# Antibody substitutions at a strand-and-loop site on a cyanobacterial ester cyclase

An asparagine sits on a strand of this ester cyclase from Cyanophyceae, between a proline-rich loop and a patch bearing acidic side chains. That surface was the site for an antibody Fv, altered step by step from the best design so far, the baseline. All structures were computed, and each outcome reflects how a prediction model rated the interface, with nothing measured.

Target: MDSNLSRDRLAGNKALIRRFYGDVWNQKKLELLPEILSPRFCWHEPYEADDITNLEAAIAFLKVLFTAFPDYTIEIEDLFGEGDRIAVRWLGSGTHLGELKGIPPTGRNISIPGTSIFCIEAGMISEYWTSLDSLLVMAEIGAFDAGR

Starting Fv: VH: EVQLQESGPSLVKPSQTLSLTCSVTGDSFSRPSWSWIRKFPGNKLEYMGYILSNGSTGYHPSLKSRISITRDTSKNQYYLQLNSVTTEDTATYYCASIVGAVWGAGTTVTVSS VL: DIVLTQSPATLSVTPGDSVSLSCRASQSIRRHLHWYQQKSHESPRLLIKYAKFLESGIPSRFSGSGSGTDFTLSINSVETEDFGMYFCQQLLDGIYTFGGGTKLEIK

Numbering is sequential along each chain. At the start, the heavy chain lay against the target's Leu97 and its Pro105–Gly107 loop, while the light chain covered the strands carrying Thr73, Glu75, Ser93 and Asn109.

## Step 1: heavy-chain Val99Asn

Heavy-chain Val99Asn was predicted to be damaging. The CDR-H3 valine had rested against the target's Asp71 and Thr95, whereas the asparagine variant could not be placed reliably. A compact, β-branched side chain may fit here better than an amide. The baseline stayed.

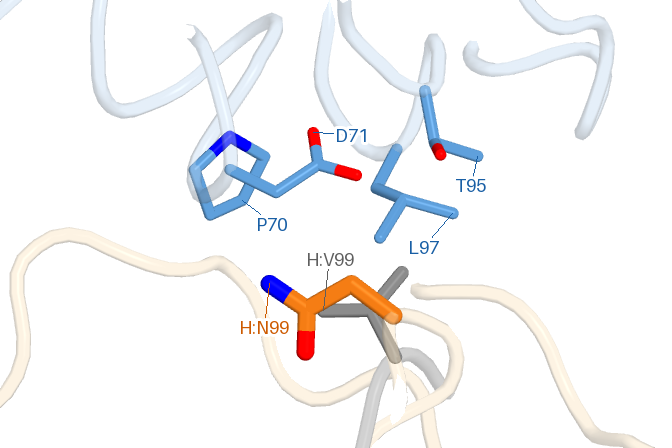
Heavy-chain Val99Asn near target Asp71 and Thr95, with the old side chain gray, the new one orange and target residues blue. Each close-up shows one of several predicted models, with close polar atoms joined by dashes; the text follows the consensus of the predictions, so the two can differ.

## Step 2: heavy-chain Leu52Phe and Asn54His

With heavy-chain Leu52Phe and Asn54His, the modelled interaction got much weaker. In CDR-H2, the leucine had lain along target Pro105, Thr106 and Gly107, and the asparagine against Pro105. No dependable pose remained. Two rings may have crowded the loop, but neither could be blamed individually, and both were dropped.

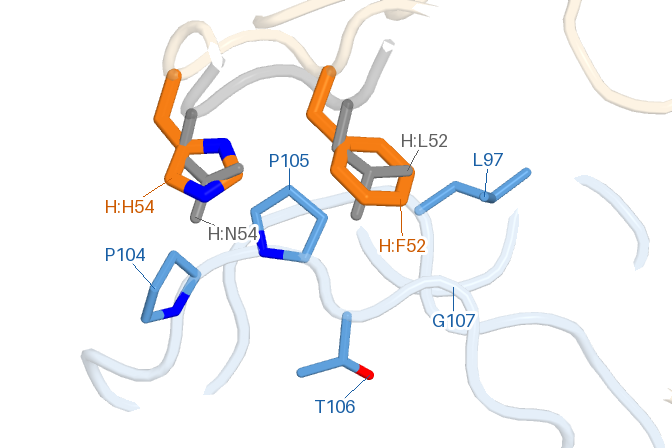
Heavy-chain Leu52Phe and Asn54His beside target Pro105, Thr106 and Gly107.

## Step 3: light-chain Tyr50Phe

Light-chain Tyr50Phe was predicted to be advantageous and became the baseline. The CDR-L2 tyrosine had hydrogen-bonded to target Asp71 and Asn109. Phenylalanine gave up those bonds, kept the contacts with Asp71, Thr73 and Ser93, and reached Gly94. Glycine leaves room for a flat ring, which perhaps settled better without a hydroxyl to accommodate. Elsewhere, heavy-chain Leu52 lost touch with target Gly107, and light-chain Arg31 kept only its salt bridges with Glu75.

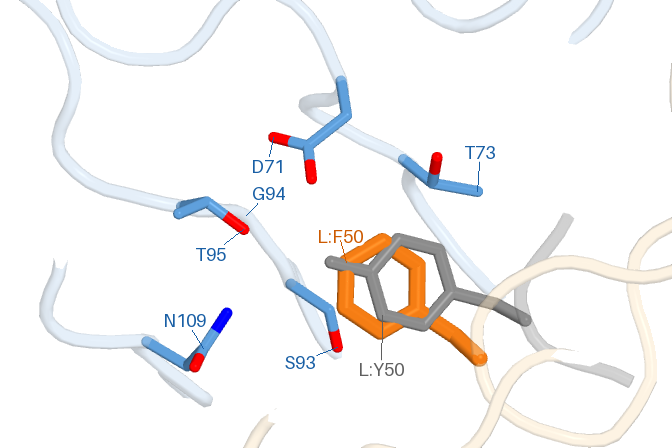
Light-chain Tyr50Phe among target Asp71, Thr73, Ser93, Gly94 and Asn109.

## Step 4: light-chain Phe50Thr

Light-chain Phe50Thr was far inferior by the score. The ring had spanned target Asp71, Thr73, Ser93 and Gly94, and with threonine the model found no convincing arrangement. The short side chain probably could not cover that surface, so phenylalanine stayed.

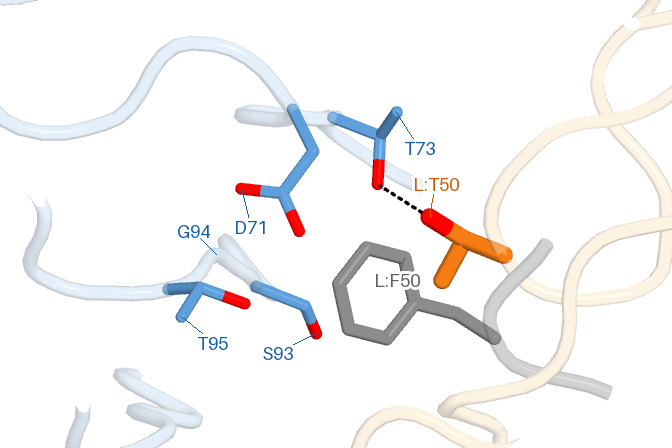
Light-chain Phe50Thr facing target Asp71, Thr73, Ser93 and Gly94.

## Step 5: light-chain Lys49Asn

The modelled interaction weakened sharply with light-chain Lys49Asn, which was discarded. This framework lysine had only grazed target Asn26 and Thr73, yet replacing it left the pose uncertain. Such slight contacts did not explain the loss, though the lysine might support the neighbouring CDR-L2.

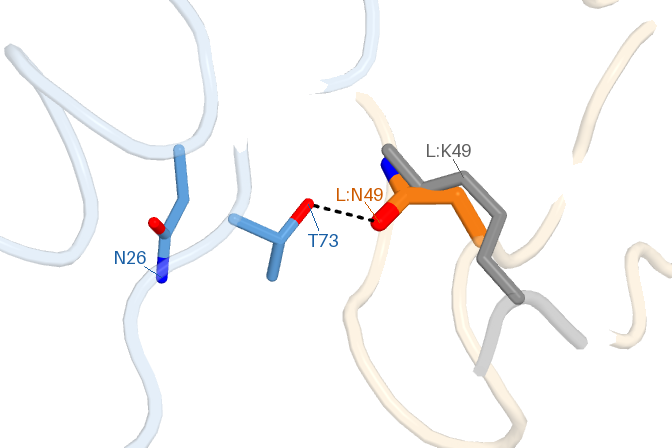
Light-chain Lys49Asn near target Asn26 and Thr73.

## Step 6: heavy-chain Val99Thr and light-chain Arg31Asn

Together, heavy-chain Val99Thr and light-chain Arg31Asn were superior by the score, and both were carried forward. Threonine kept valine's branched shape and its contact with target Asp71. In CDR-L1, arginine had formed salt bridges with target Glu75 and Glu77 and touched the target's Leu91, while asparagine instead hydrogen-bonded to Ser93 and Ser111. Heavy-chain Leu52 also regained target Gly107. Short hydrogen bonds may have been worth more than flexible salt bridges, although neither substitution was tested alone.

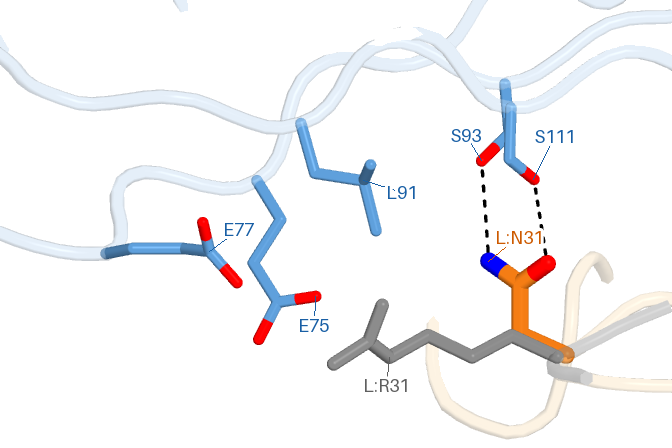
Light-chain Arg31Asn with target Glu75, Glu77, Ser93 and Ser111.

## Step 7: heavy-chain Ser33Gly and light-chain Leu91Phe

Pairing heavy-chain Ser33Gly with light-chain Leu91Phe was predicted to be damaging. The CDR-H1 serine had brushed target Leu97, and glycine made no lasting contact. In CDR-L3, phenylalanine pressed against target Asn109, which leucine had hardly reached. Heavy-chain Pro32 gained target Pro70, but light-chain His32 lost Ile110 and light-chain Tyr96 lost its hydrogen bond to the Gly107 backbone. The ring may have displaced its neighbours, or glycine may have loosened its loop. Neither was kept.

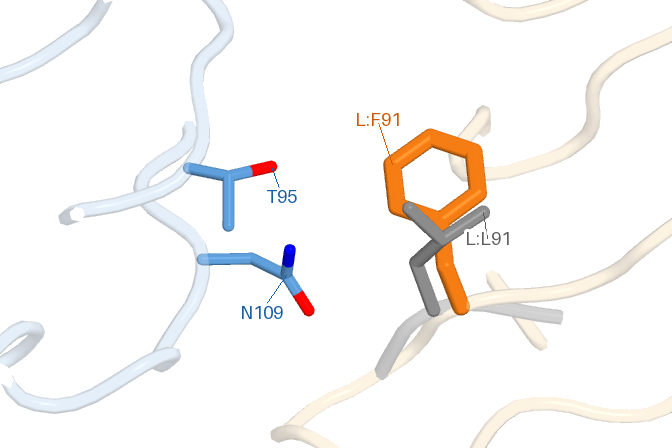
Light-chain Leu91Phe beside target Thr95 and Asn109.

## Step 8: light-chain Phe50Tyr

Light-chain Phe50Tyr, a reversion, made the modelled interaction much weaker. The ring still met target Asp71, Ser93 and Gly94, and tyrosine added hydrogen bonds to Asp71, Thr95 and Asn109. A buried hydroxyl must shed its water, and these bonds may not have repaid that cost. Phenylalanine, now preferred in two backgrounds, remained.

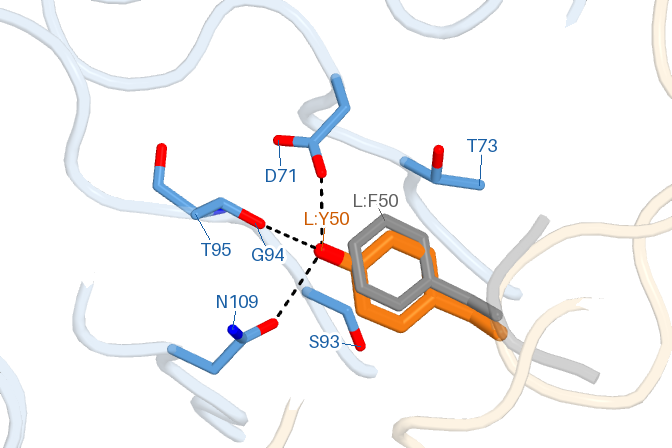
Light-chain Phe50Tyr with target Asp71, Ser93, Gly94, Thr95 and Asn109.

## Step 9: heavy-chain Ser30Arg and light-chain Leu91Tyr

Heavy-chain Ser30Arg with light-chain Leu91Tyr was predicted to be severely damaging. Serine had skimmed target Pro70, whereas arginine reached and hydrogen-bonded to Thr67. Tyrosine replaced leucine's marginal contact with a spread across target Thr95 and Gly107–Asn109, including hydrogen bonds to Gly107 and Asn109.

However, light-chain Asn31 lost its bond to target Ser111, and the two contacts lost in step 7 disappeared again. That repetition suggested crowding by a ring at light-chain position 91, though the arginine could have contributed. The baseline held.

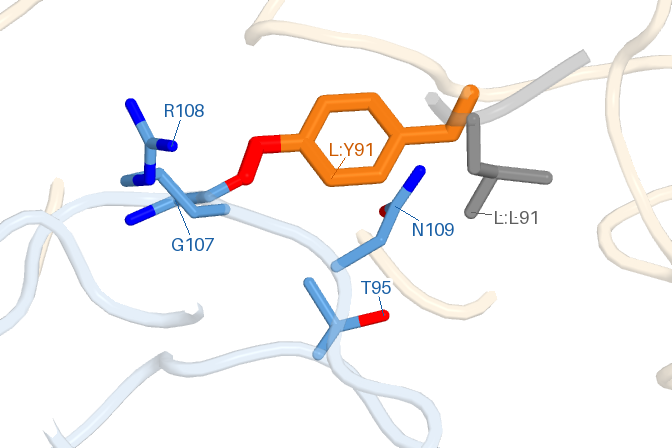
Light-chain Leu91Tyr against target Thr95, Gly107, Arg108 and Asn109.

## Step 10: light-chain Phe53His and Leu91Asn

The modelled interaction got stronger with light-chain Phe53His and Leu91Asn, and both entered the baseline. In CDR-L2, histidine kept phenylalanine's contacts with target Thr73 and Glu75 but let go of Ile74. Asparagine sat more closely against target Asn109 than leucine had.

Nearby, light-chain His34 gained a hydrogen bond to Asn109, light-chain Phe50 reached the same residue, and light-chain Arg30 bonded to the target's Ser111 backbone. Smaller, more polar side chains plausibly let the light chain close in, but the credit belonged to the pair.

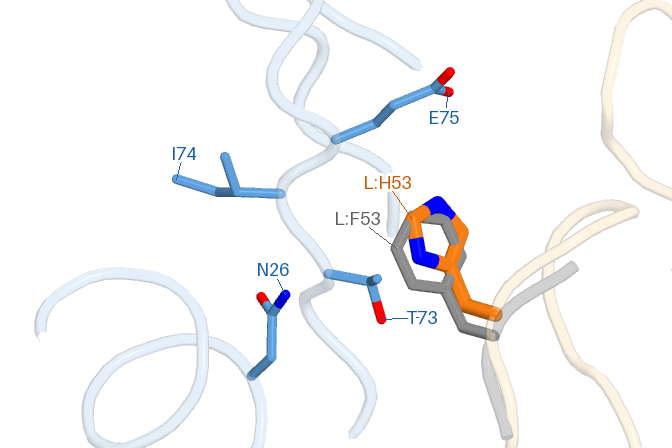
Light-chain Phe53His near target Thr73, Ile74 and Glu75.

## Step 11: heavy-chain Tyr50Leu

Heavy-chain Tyr50Leu was inferior by the score and was set aside. This CDR-H2 tyrosine had lightly touched target Thr106 and Gly107, while leucine held no consistent contact. Heavy-chain Leu52 also lost Gly107, and light-chain Arg30 and Ser56 lost hydrogen bonds to target Ser111 and Gln27, respectively. The tyrosine may have helped set the Fv's orientation.

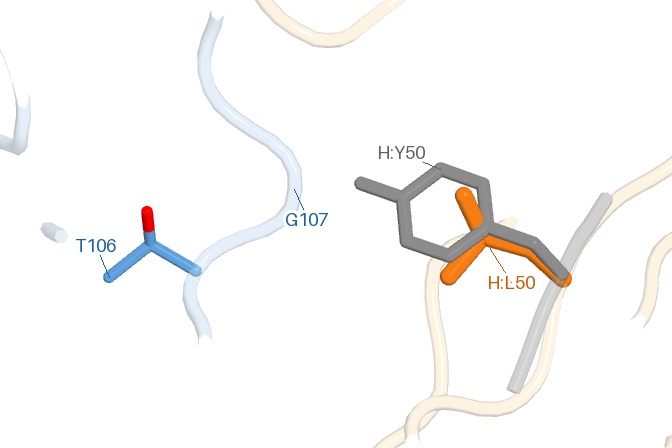
Heavy-chain Tyr50Leu near target Thr106 and Gly107.

## Step 12: light-chain Arg30Phe and Phe50Pro

Light-chain Arg30Phe plus Phe50Pro weakened the modelled interaction greatly. Arginine had supplied the bond to target Ser111 and a salt bridge to Glu140, and the original phenylalanine had covered Asp71, Ser93, Gly94 and Asn109. The variant had no trustworthy pose. Losing the charge, losing the ring or constraining the backbone with proline could each have mattered, and the baseline was unchanged.

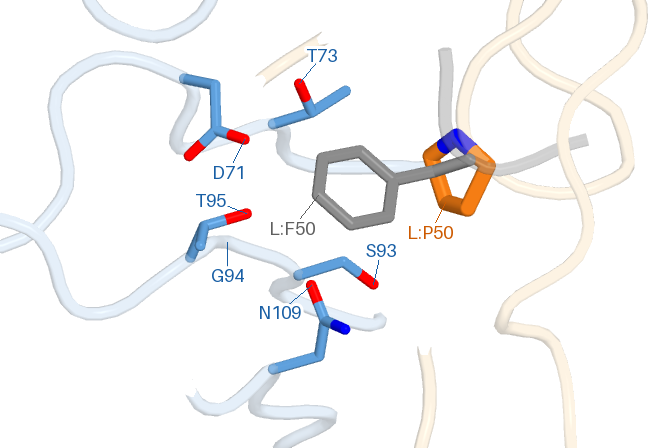
Light-chain Phe50Pro facing target Asp71, Ser93, Gly94 and Asn109.

## Step 13: light-chain His32Phe

Light-chain His32Phe was predicted to be advantageous and was adopted. The CDR-L1 histidine had lain against target Asn109 and Ile110 and hydrogen-bonded to Ser111. Phenylalanine lay across all three without that bond, and light-chain Ser56 lost its bond to target Gln27. A larger nonpolar ring probably covered this strand better, at less cost in shedding water.

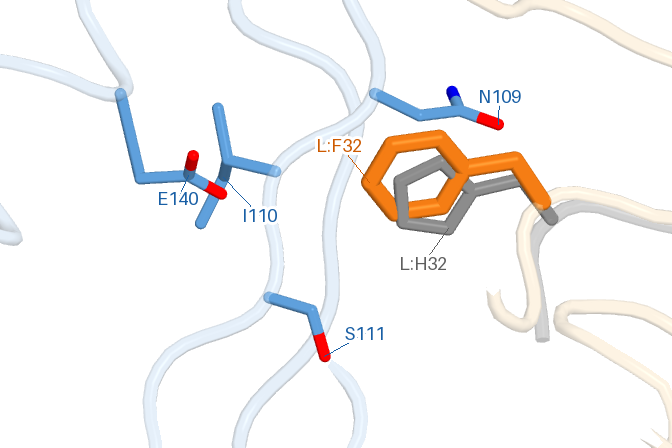
Light-chain His32Phe along target Asn109, Ile110 and Ser111.

## Step 14: light-chain Lys49Leu and Phe50Ile

The combination of light-chain Lys49Leu and Phe50Ile was markedly inferior by the score. Leucine leaned on target Asp71, which lysine had only approached, but isoleucine kept just Ser93 of the ring's four partners. Light-chain Phe32 also traded target Ile110 and Ser111 for Ser93. Hydrophobicity without a flat ring seemed insufficient, although removing the lysine had already hurt in step 5. Both were rejected.

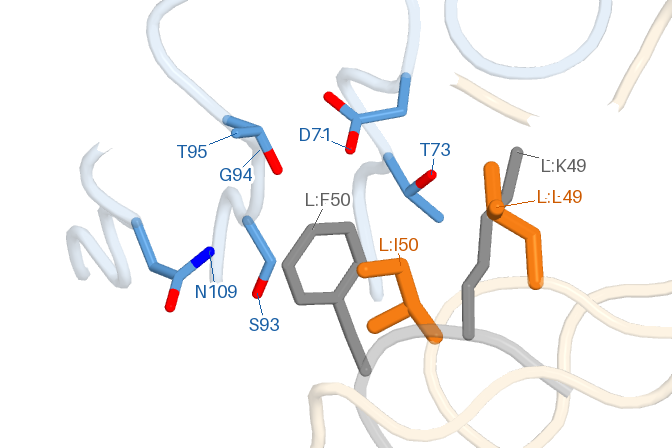
Light-chain Lys49Leu and Phe50Ile near target Asp71, Thr73 and Ser93.

## Step 15: heavy-chain Leu52Tyr

Heavy-chain Leu52Tyr left the modelled interaction weaker. Tyrosine retained leucine's contacts with target Pro105–Gly107, added Leu97, and hydrogen-bonded to the backbone of Thr106 and Gly107. The contacts offered no explanation for the decline, though a poor fit for rings would agree with step 2. Leucine stayed.

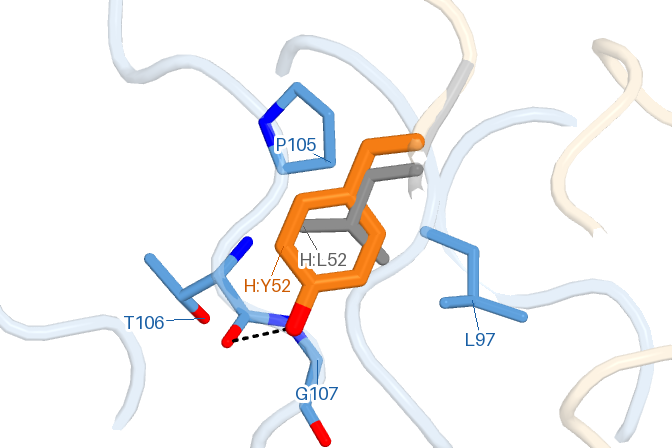
Heavy-chain Leu52Tyr with target Leu97, Pro105, Thr106 and Gly107.

## Step 16: light-chain Lys52Asn

Light-chain Lys52Asn was predicted to be tolerated, with essentially no change. A salt bridge from CDR-L2 to target Glu75 became a hydrogen bond, suggesting that a neutral polar partner served about equally well. The baseline kept its lysine.

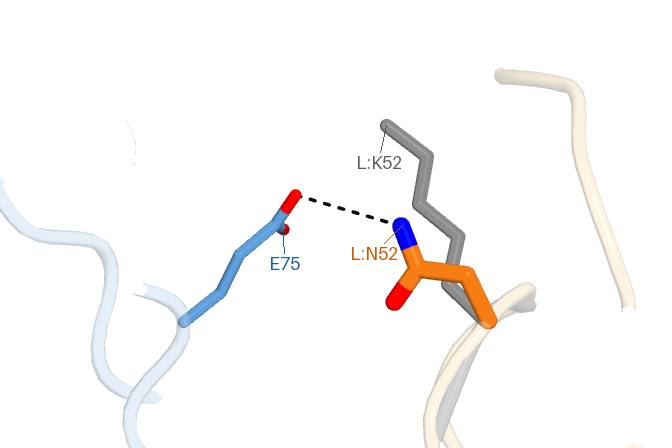
Light-chain Lys52Asn beside target Glu75.

## The resulting design and what the target wants

The best design was the baseline from step 13, carrying heavy-chain Val99Thr and light-chain Arg31Asn, His32Phe, Tyr50Phe, Phe53His and Leu91Asn. It was far superior to the start by the score, and its interface was predicted with confidence.

Final Fv: VH: EVQLQESGPSLVKPSQTLSLTCSVTGDSFSRPSWSWIRKFPGNKLEYMGYILSNGSTGYHPSLKSRISITRDTSKNQYYLQLNSVTTEDTATYYCASITGAVWGAGTTVTVSS VL: DIVLTQSPATLSVTPGDSVSLSCRASQSIRNFLHWYQQKSHESPRLLIKFAKHLESGIPSRFSGSGSGTDFTLSINSVETEDFGMYFCQQNLDGIYTFGGGTKLEIK

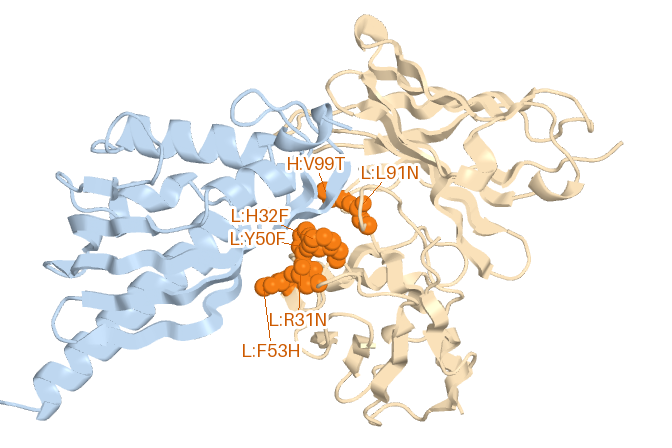
The whole final complex, with the target pale blue, the Fv pale orange and the side chains that differ from the start as orange spheres.

The predictions favored two nonpolar rings on the target's strands: light-chain Phe50 over Asp71, Ser93, Gly94 and Asn109, and light-chain Phe32 along Asn109–Ser111. Each outperformed a hydrogen-bonding ring in a single substitution.

Around them, the favored design used polar light-chain residues. Asn31 bonded to target Ser93, His34 to Asn109, and Asn91 and Tyr96 to the Gly107 backbone, while Arg30 reached Ser111 and Glu140. Target Glu75, flanked by light-chain His53, accepted a charged or neutral partner at light-chain position 52.

On the heavy chain, the model preferred Leu52 against the target's Pro105–Gly107 loop and a small branched residue at position 99 beside Asp71, with heavy-chain Ile98 resting on target Leu97.

The predictions argued against tyrosine or non-aromatic residues at light-chain position 50 and rings at heavy-chain position 52. They also disfavored replacing light-chain Lys49 or heavy-chain Tyr50, despite their slight contacts, and, on evidence from paired substitutions only, rings at light-chain position 91. Extra hydrogen bonds repeatedly failed to improve predicted binding, so the fit of each side chain appeared to be the better guide.